# Mutating a minibinder against a cupin domain protein

The target is a cupin domain-containing protein from Paracoccaceae.

Target sequence: MPTATAVDAATLPDERWDDPARGTIRFRTLFSAPQTDSDQLTCGVAMMAEGDTFPLHSHPQAEVYFGLEGEGEVMVDGMPHRLAPGVALYIPGGAVHGVPVARAPLRWFYCFAADSFADIRYSFLFETDPRQ

Starting minibinder sequence: SEEEVEAIKEKLKKNLKLVKKMIKNIDKLADELEEAIEEAESSGSSSSGSSEEEEAERKERMLESLVESLEIFLKQTKALYKAYLKAKAEAAQ

Structure prediction before any mutation:
Amino acid sequence: MPTATAVDAATLPDERWDDPARGTIRFRTLFSAPQTDSDQLTCGVAMMAEGDTFPLHSHPQAEVYFGLEGEGEVMVDGMPHRLAPGVALYIPGGAVHGVPVARAPLRWFYCFAADSFADIRYSFLFETDPRQ
Amino acid sequence: SEEEVEAIKEKLKKNLKLVKKMIKNIDKLADELEEAIEEAESSGSSSSGSSEEEEAERKERMLESLVESLEIFLKQTKALYKAYLKAKAEAAQ
Repeated sequence: MPTATAVDAATLPDERWDDPARGTIRFRTLFSAPQTDSDQLTCGVAMMAEGDTFPLHSHPQAEVYFGLEGEGEVMVDGMPHRLAPGVALYIPGGAVHGVPVARAPLRWFYCFAADSFADIRYSFLFETDPRQ
Repeated sequence: SEEEVEAIKEKLKKNLKLVKKMIKNIDKLADELEEAIEEAESSGSSSSGSSEEEEAERKERMLESLVESLEIFLKQTKALYKAYLKAKAEAAQ
């Protein structure tokens, strides 16, 4: 049974995709089983500097972005959506989304309806096979 | 393999459908930008004149972002097409 816990993103190291073709975006995982004693929610903070990339992709789980810093656009199913501090963006499961290139620094909280990041099967539009 | 060829082909079809959506959305955003510009220009001495200009600027940034995203996506789609041709040639051997 999960127990309440708190995590300060400022204390976490930057993470990135092992495959640079999946972009130069960085993130910090706040909650994801089994690294944290949690379930049903996987979330973290994403960070992009000017010129960073996060190519278009999809996954079955719905996702929420909540803007923390900077202003930019997130592509969702071929339409740009503004992201800025205080703006929430709901991304339906299966929707193709991403920030192909960041035009300025951008930071946001993200959250999946999933126990673990390992449960999320990403499909990037440039890839021939879906994978974690 | 033949399974790989079919999988890439299906992804190409999905990518092309998204290209069509992005082009349609460019038309839509261009119309909305024109309307926002007209609204900003028709705002005379109004306390909300800066908000109409801000909306027009936001629409312009969204359109620029979509056009740039389409350019990047087309490059990726071309690369996927090359992968398709390679897989198809290998399956034929």

All structures and binding effects described here are computed predictions, not measurements.

Step 1. Changing the binder's leucine 18 to isoleucine, methionine 22 to histidine and glutamine 76 to phenylalanine is predicted to be very harmful. In the starting design, our first reference, Leu18 on helix 1 lies against the target's Asp77 and Val96, and Met22 covers target Gly78. Gln76, on helix 2, only grazes target Pro55 and Phe126. The mutant cannot be placed reliably, so we cannot tell which mutation does the damage.

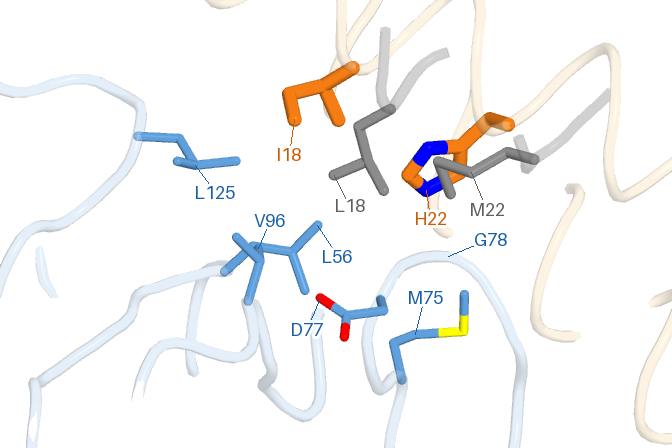
Leucine 18 to isoleucine and methionine 22 to histidine, with old side chains gray, new ones orange, and target residues, including Asp77, Gly78 and Val96, blue. In every panel, a dashed line is a polar contact in that particular model; the discussion ignores those that don't recur across predictions.

Step 2. With isoleucine 8 to leucine, asparagine 15 to histidine and leucine 29 to asparagine, the design is much less likely to bind, by the model. In the reference, Ile8 touches target Thr128, Asn15 hydrogen-bonds to the backbone of target Leu125, and Leu29 rests on target Met79 and Pro80. Again no trustworthy pose emerges, perhaps because helix 1 is disturbed all along its binding face.

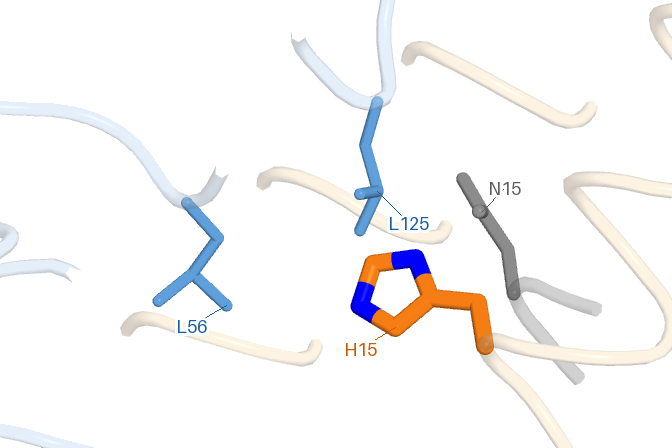
Asparagine 15 to histidine, beside the target's Leu56 and Leu125.

Step 3. Methionine 62 to alanine, glutamate 68 to isoleucine and lysine 82 to glutamate, all on helix 2, give a better predicted binder. Ala62 still meets target Pro80, so that contact does not need a long side chain. Glu68 lies against target Val101, whereas Ile68 only brushes it and target Arg103. Binder position 82 has no lasting contact either way. The contacts do not explain the gain, but all three mutations go into the new reference.

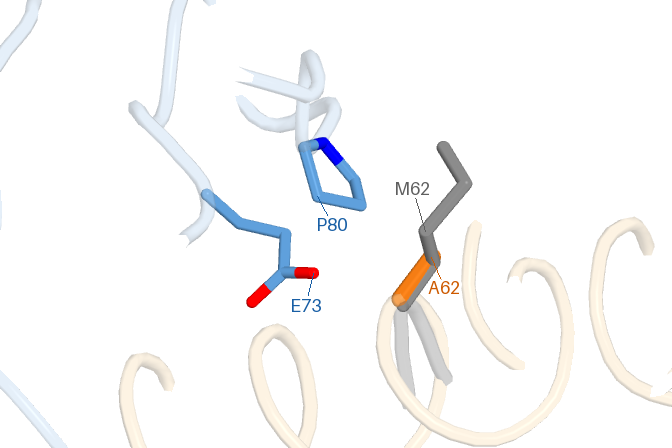
Methionine 62 to alanine, with the target's Glu73 and Pro80.

Step 4. Alanine 7 to phenylalanine, lysine 14 to valine and phenylalanine 73 to glutamine are together predicted to be helpful. Where Ala7 makes no steady contact, Phe7 spreads along the target loop from Glu127 to Pro130. Val14 settles against target Leu125, replacing a lysine that hardly engages, and binder Lys11 trades a hydrogen bond to the backbone of target Glu127 for a salt bridge with its side chain. Gln73 gives up most of the old ring's contact with target Leu56 and Leu125. The added nonpolar contact on helix 1 probably outweighs that loss, though no mutation is isolated. This design becomes the reference.

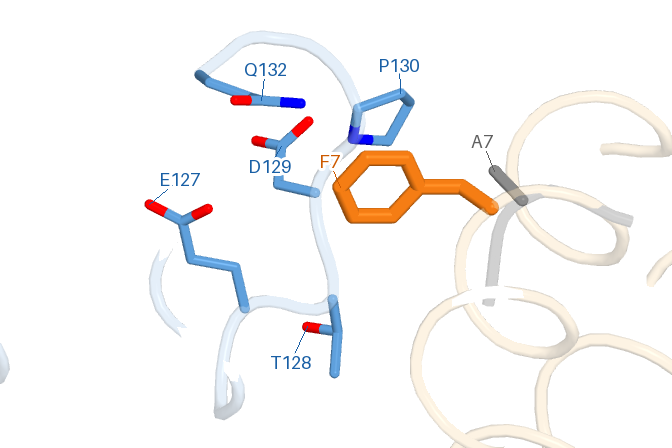
Alanine 7 to phenylalanine, alongside the target's Glu127, Thr128, Asp129 and Pro130.

Step 5. After phenylalanine 7 to glutamate, leucine 29 to asparagine and arginine 61 to aspartate, we expect a much weaker binder. Glu7 scarcely reaches the acidic loop, and Asn29 largely lets go of target Met79 and Pro80. Asp61 exchanges a salt bridge to target Glu71 for one to target Arg103, but sits near the target's negative Glu73. Binder Asn15 also loses its hydrogen bond. Lost packing and charge repulsion plausibly both contribute.

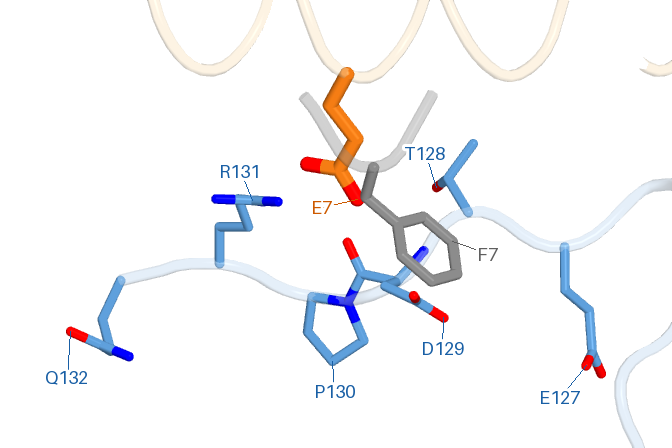
Phenylalanine 7 to glutamate, with the target segment from Glu127 to Gln132.

Step 6. Glutamate 4 to arginine, serine 51 to glutamate and arginine 58 to asparagine are predicted to be harmless, with no real gain, so the reference stands. Arg4 hydrogen-bonds to the backbone of target Thr128, which Glu4 only skims. Asn58 removes a positive charge from beside target Arg82 but also gives up the packing there, and the two effects may cancel. Binder position 51 stays out of the interface.

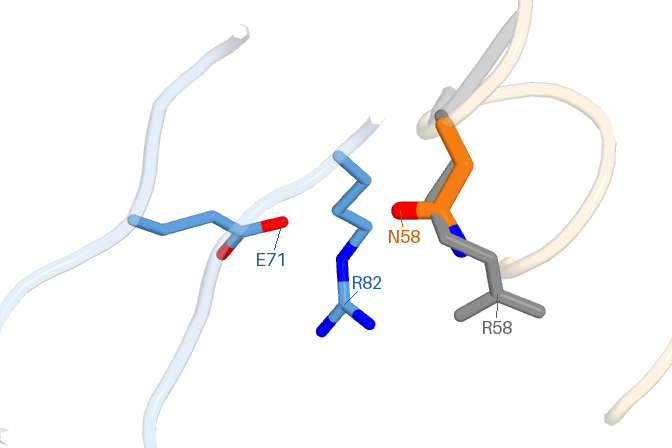
Arginine 58 to asparagine, near the target's Glu71 and Arg82.

Step 7. Phenylalanine 7 to tryptophan, glutamine 73 to tryptophan and leucine 80 to tryptophan make a far poorer predicted binder. Trp73 fills in against target Leu56 and Leu125, and Trp80 hydrogen-bonds to the latter's backbone. However, Trp7 keeps only Thr128 and Pro130 of the target loop, binder Ile8 comes off Thr128, and binder Lys11 loses its hydrogen bond to the backbone of target Phe124. So much bulk may pry helix 1 away from the loop.

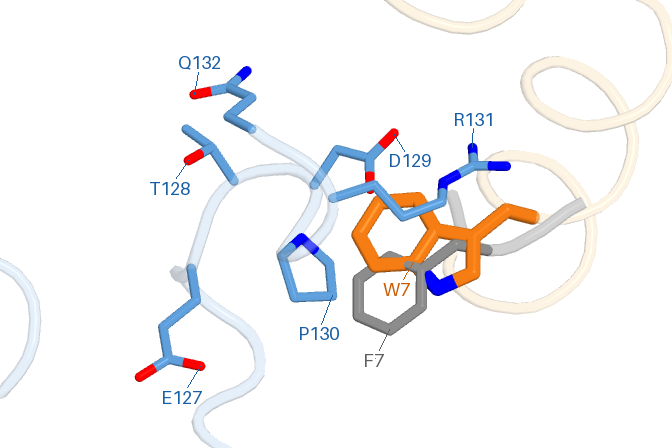
Phenylalanine 7 to tryptophan, with target residues Glu127 through Gln132.

Step 8. Arginine 61 to serine, tyrosine 81 to lysine and alanine 91 to valine leave the design about as likely to bind, by the model. Ser61 gives up the salt bridge to target Glu71, but also sheds a like charge near target Arg82 and hydrogen-bonds to target Glu73 and Arg103. That looks like an even trade. Binder positions 81 and 91 make no sustained contact, and none of these mutations is kept.

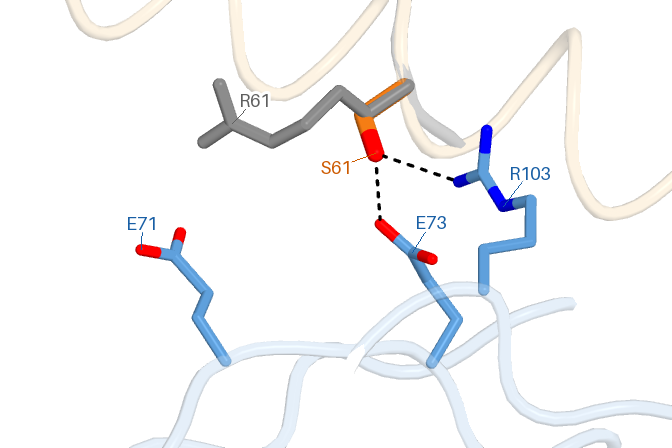
Arginine 61 to serine, among the target's Glu71, Glu73 and Arg103.

Step 9. Glutamate 4 to arginine, glutamate 53 to lysine and glutamate 54 to lysine are predicted to be neutral. Arg4 now hydrogen-bonds to both the backbone and the side chain of target Thr128, while binder positions 53 and 54 remain clear of the target. Hydrogen bonds at an interface's edge compete with water, which may be why these add so little.

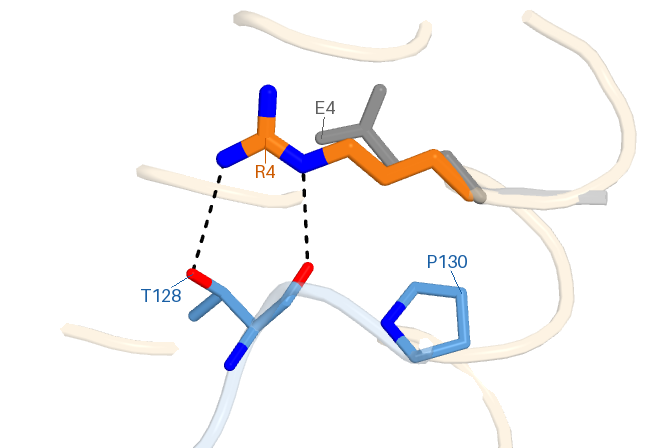
Glutamate 4 to arginine, next to the target's Thr128 and Pro130.

Step 10. With lysine 11 to leucine, leucine 18 to asparagine and alanine 62 to aspartate, the design is expected to be a far weaker binder. It has no dependable pose, so we can only reason from the reference. Leucine cannot reproduce Lys11's hydrogen bond to target Phe124 or its salt bridge to target Glu127. Asn18 would offer less nonpolar surface to target Asp77, and Asp62 would put a charge against target Pro80. Any of these could be responsible.

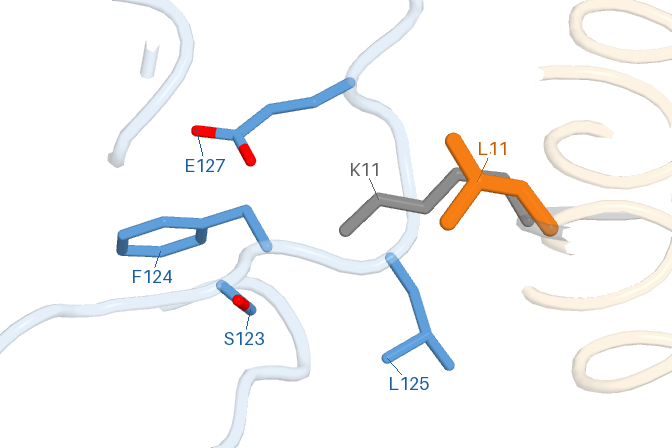
Lysine 11 to leucine, superposed on the reference pose, with the target's Ser123, Phe124, Leu125 and Glu127.

Step 11. Glutamate 4 to arginine, lysine 17 to alanine and glutamate 54 to lysine yield neither a better nor a poorer predicted binder. Arg4 again finds the backbone of target Thr128, and binder positions 17 and 54 have no stable partner before or after. This hydrogen bond has now appeared with different companion mutations without improving on the reference, so it seems to be worth little.

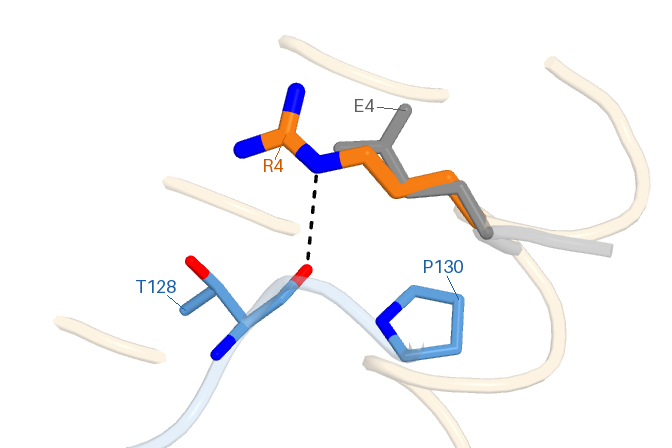
Glutamate 4 to arginine, shown with target residues Thr128 and Pro130.

Step 12. The combination of glutamate 39 to alanine, arginine 61 to serine and alanine 83 to valine is predicted to be harmless, though no improvement. Ser61 repeats its hydrogen bonds to target Glu73 and Arg103, Val83 firms up a faint contact with target Thr128, and binder position 39 stays uninvolved. Binder Phe7 slips off target Glu127, and binder Lys11 swaps its salt bridge with that residue for a hydrogen bond to its backbone. The salt bridge therefore appears replaceable.

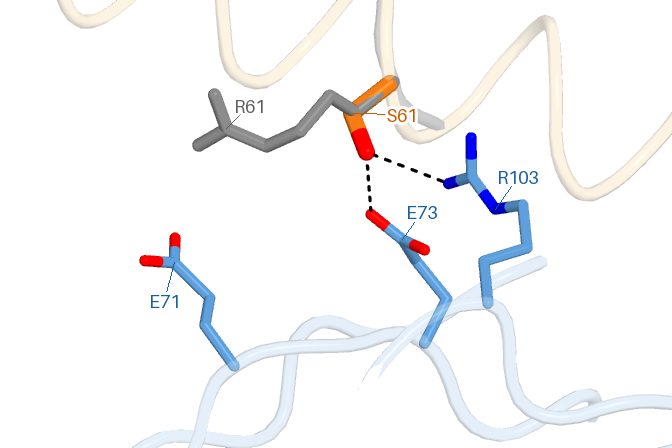
Arginine 61 to serine, shown with target residues Glu71, Glu73 and Arg103.

Step 13. Isoleucine 8 to valine, valine 14 to phenylalanine and asparagine 15 to phenylalanine make the design less likely to bind, by the model. The shorter Val8 no longer reaches target Thr128, and Phe14 meets target Val96 instead of Leu125. Phe15 still touches target Leu125 but cannot hydrogen-bond to its backbone. Binder Phe7 also loses most of its loop contact. Although binder Leu80 picks up target Thr128, this apparently does not make up for a looser helix 1.

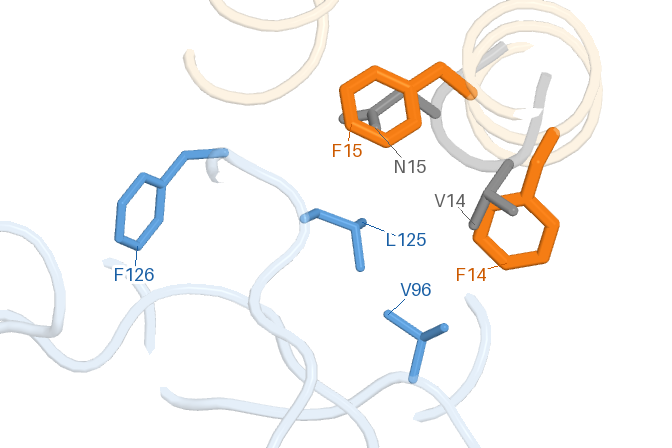
Asparagine 15 to phenylalanine and valine 14 to phenylalanine, near the target's Val96, Leu125 and Phe126.

Step 14. Phenylalanine 7 to glutamate, arginine 61 to aspartate and alanine 62 to methionine are predicted to be harmful. The ring on the loop gives way to a negative charge near target Asp129, while Asp61 loses the salt bridge to target Glu71 and approaches target Glu73. Met62 touches target Pro80, as alanine does. The two acids are the likely culprits, but they arrive together, as in step 5, so their effects cannot be separated.

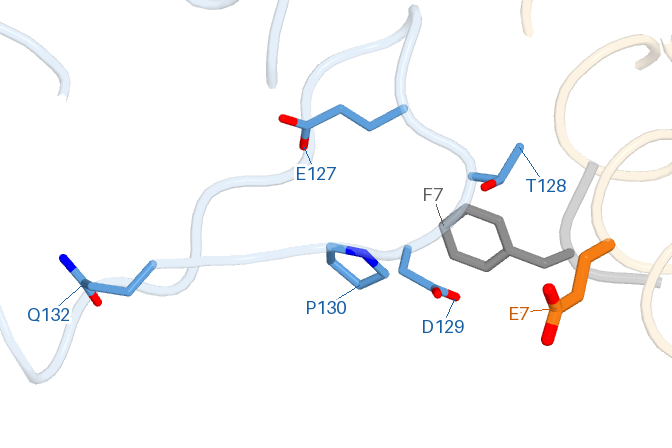
Phenylalanine 7 to glutamate, beside the target's Glu127, Thr128, Asp129 and Pro130.

Step 15. Phenylalanine 7 to isoleucine, lysine 28 to tyrosine and glutamine 73 to isoleucine produce a poorer predicted binder. Of the target loop, Ile7 holds only Thr128, and binder Lys11 again shifts from the side chain of target Glu127 to its backbone. Tyr28 gains contact with target Met79, while Ile73 merely skims target Leu125. The result suggests that hydrophobicity alone is not enough at position 7, and that a flat ring's reach matters.

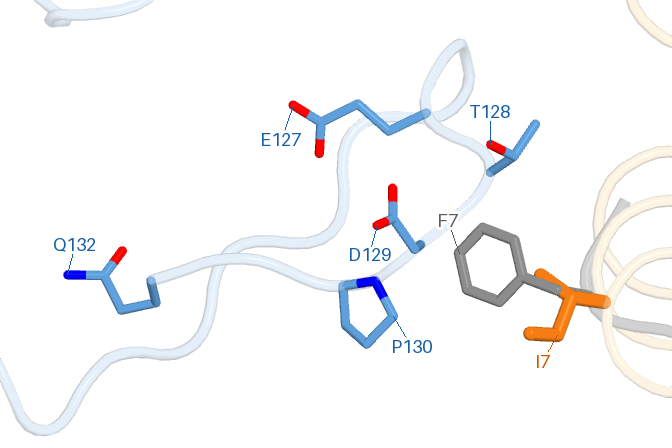
Phenylalanine 7 to isoleucine, alongside target residues Glu127 through Pro130.

Step 16. Combining phenylalanine 7 to glycine, asparagine 25 to serine and glutamine 76 to tryptophan is expected to give a much weaker binder. Ser25 preserves the hydrogen bond to the backbone of target Gly78 and the contact with target Met79, and Trp76 stays against target Phe126. Gly7, however, leaves the loop, binder Ile8 loses target Thr128, and binder Lys11 loses its hydrogen bond to target Phe124. Suspicion falls mainly on glycine, which removes the ring and tends to destabilize helices.

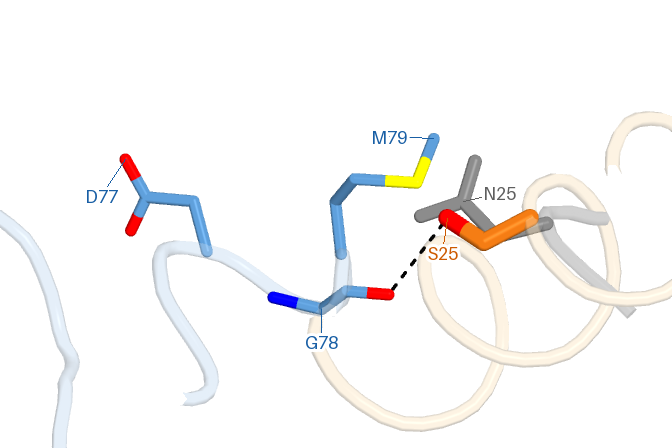
Asparagine 25 to serine, with the target's Asp77, Gly78 and Met79.

Step 17. With valine 19 to isoleucine, arginine 58 to aspartate and arginine 61 to serine, the design is about as likely to bind as the reference, by the model. Asp58 turns a like-charge pairing with target Arg82 into a salt bridge, Ser61 again hydrogen-bonds to target Glu73 and Arg103, and binder position 19 remains outside the interface. The charges look better matched, and the contacts do not explain the lack of benefit.

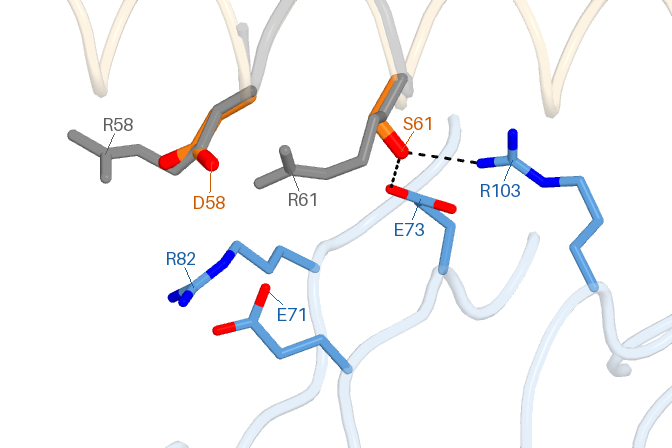
Arginine 61 to serine and arginine 58 to aspartate, with the target's Glu71, Glu73, Arg82 and Arg103.

The best design is the reference from step 4, a far better predicted binder than the start, with a confidently modelled interface. It carries alanine 7 to phenylalanine, lysine 14 to valine, methionine 62 to alanine, glutamate 68 to isoleucine, phenylalanine 73 to glutamine and lysine 82 to glutamate.

Final sequence: SEEEVEFIKEKLKVNLKLVKKMIKNIDKLADELEEAIEEAESSGSSSSGSSEEEEAERKERALESLVISLEIQLKQTKALYEAYLKAKAEAAQ

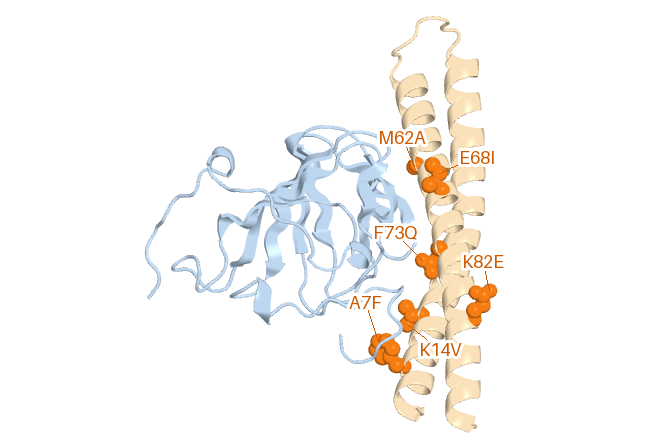
The final complex, with the target pale blue, the binder pale orange, and side chains that differ from the start as orange spheres.

The predictions favor, above all, a binder whose first helix sits closely along the target loop from Phe124 to Pro130. That means phenylalanine at binder position 7, aliphatic side chains at 8 and 14, and polar ones at 11 and 15, here lysine and asparagine, that hydrogen-bond to the loop's backbone. Further along, they favor keeping nonpolar residues at 18, 22 and 29 against target Asp77 to Pro80, with a hydrogen-bond donor at 25. Since mutations always come in groups, each of these preferences is an inference.

On helix 2, alanine at 62 suffices against target Pro80, while the untested Glu64 and Ile72 supply a salt bridge to target Arg103 and nonpolar contact with target Pro100 and Val101. Binder position 61 accepts arginine or serine, and 58 tolerates either charge. The predictions disfavor designs with acids at 7 and 61, polar replacements at 18 or 29, or several bulky rings crowded around target Leu125. Extra polar contacts from positions 4 and 58 bring no clear predicted benefit.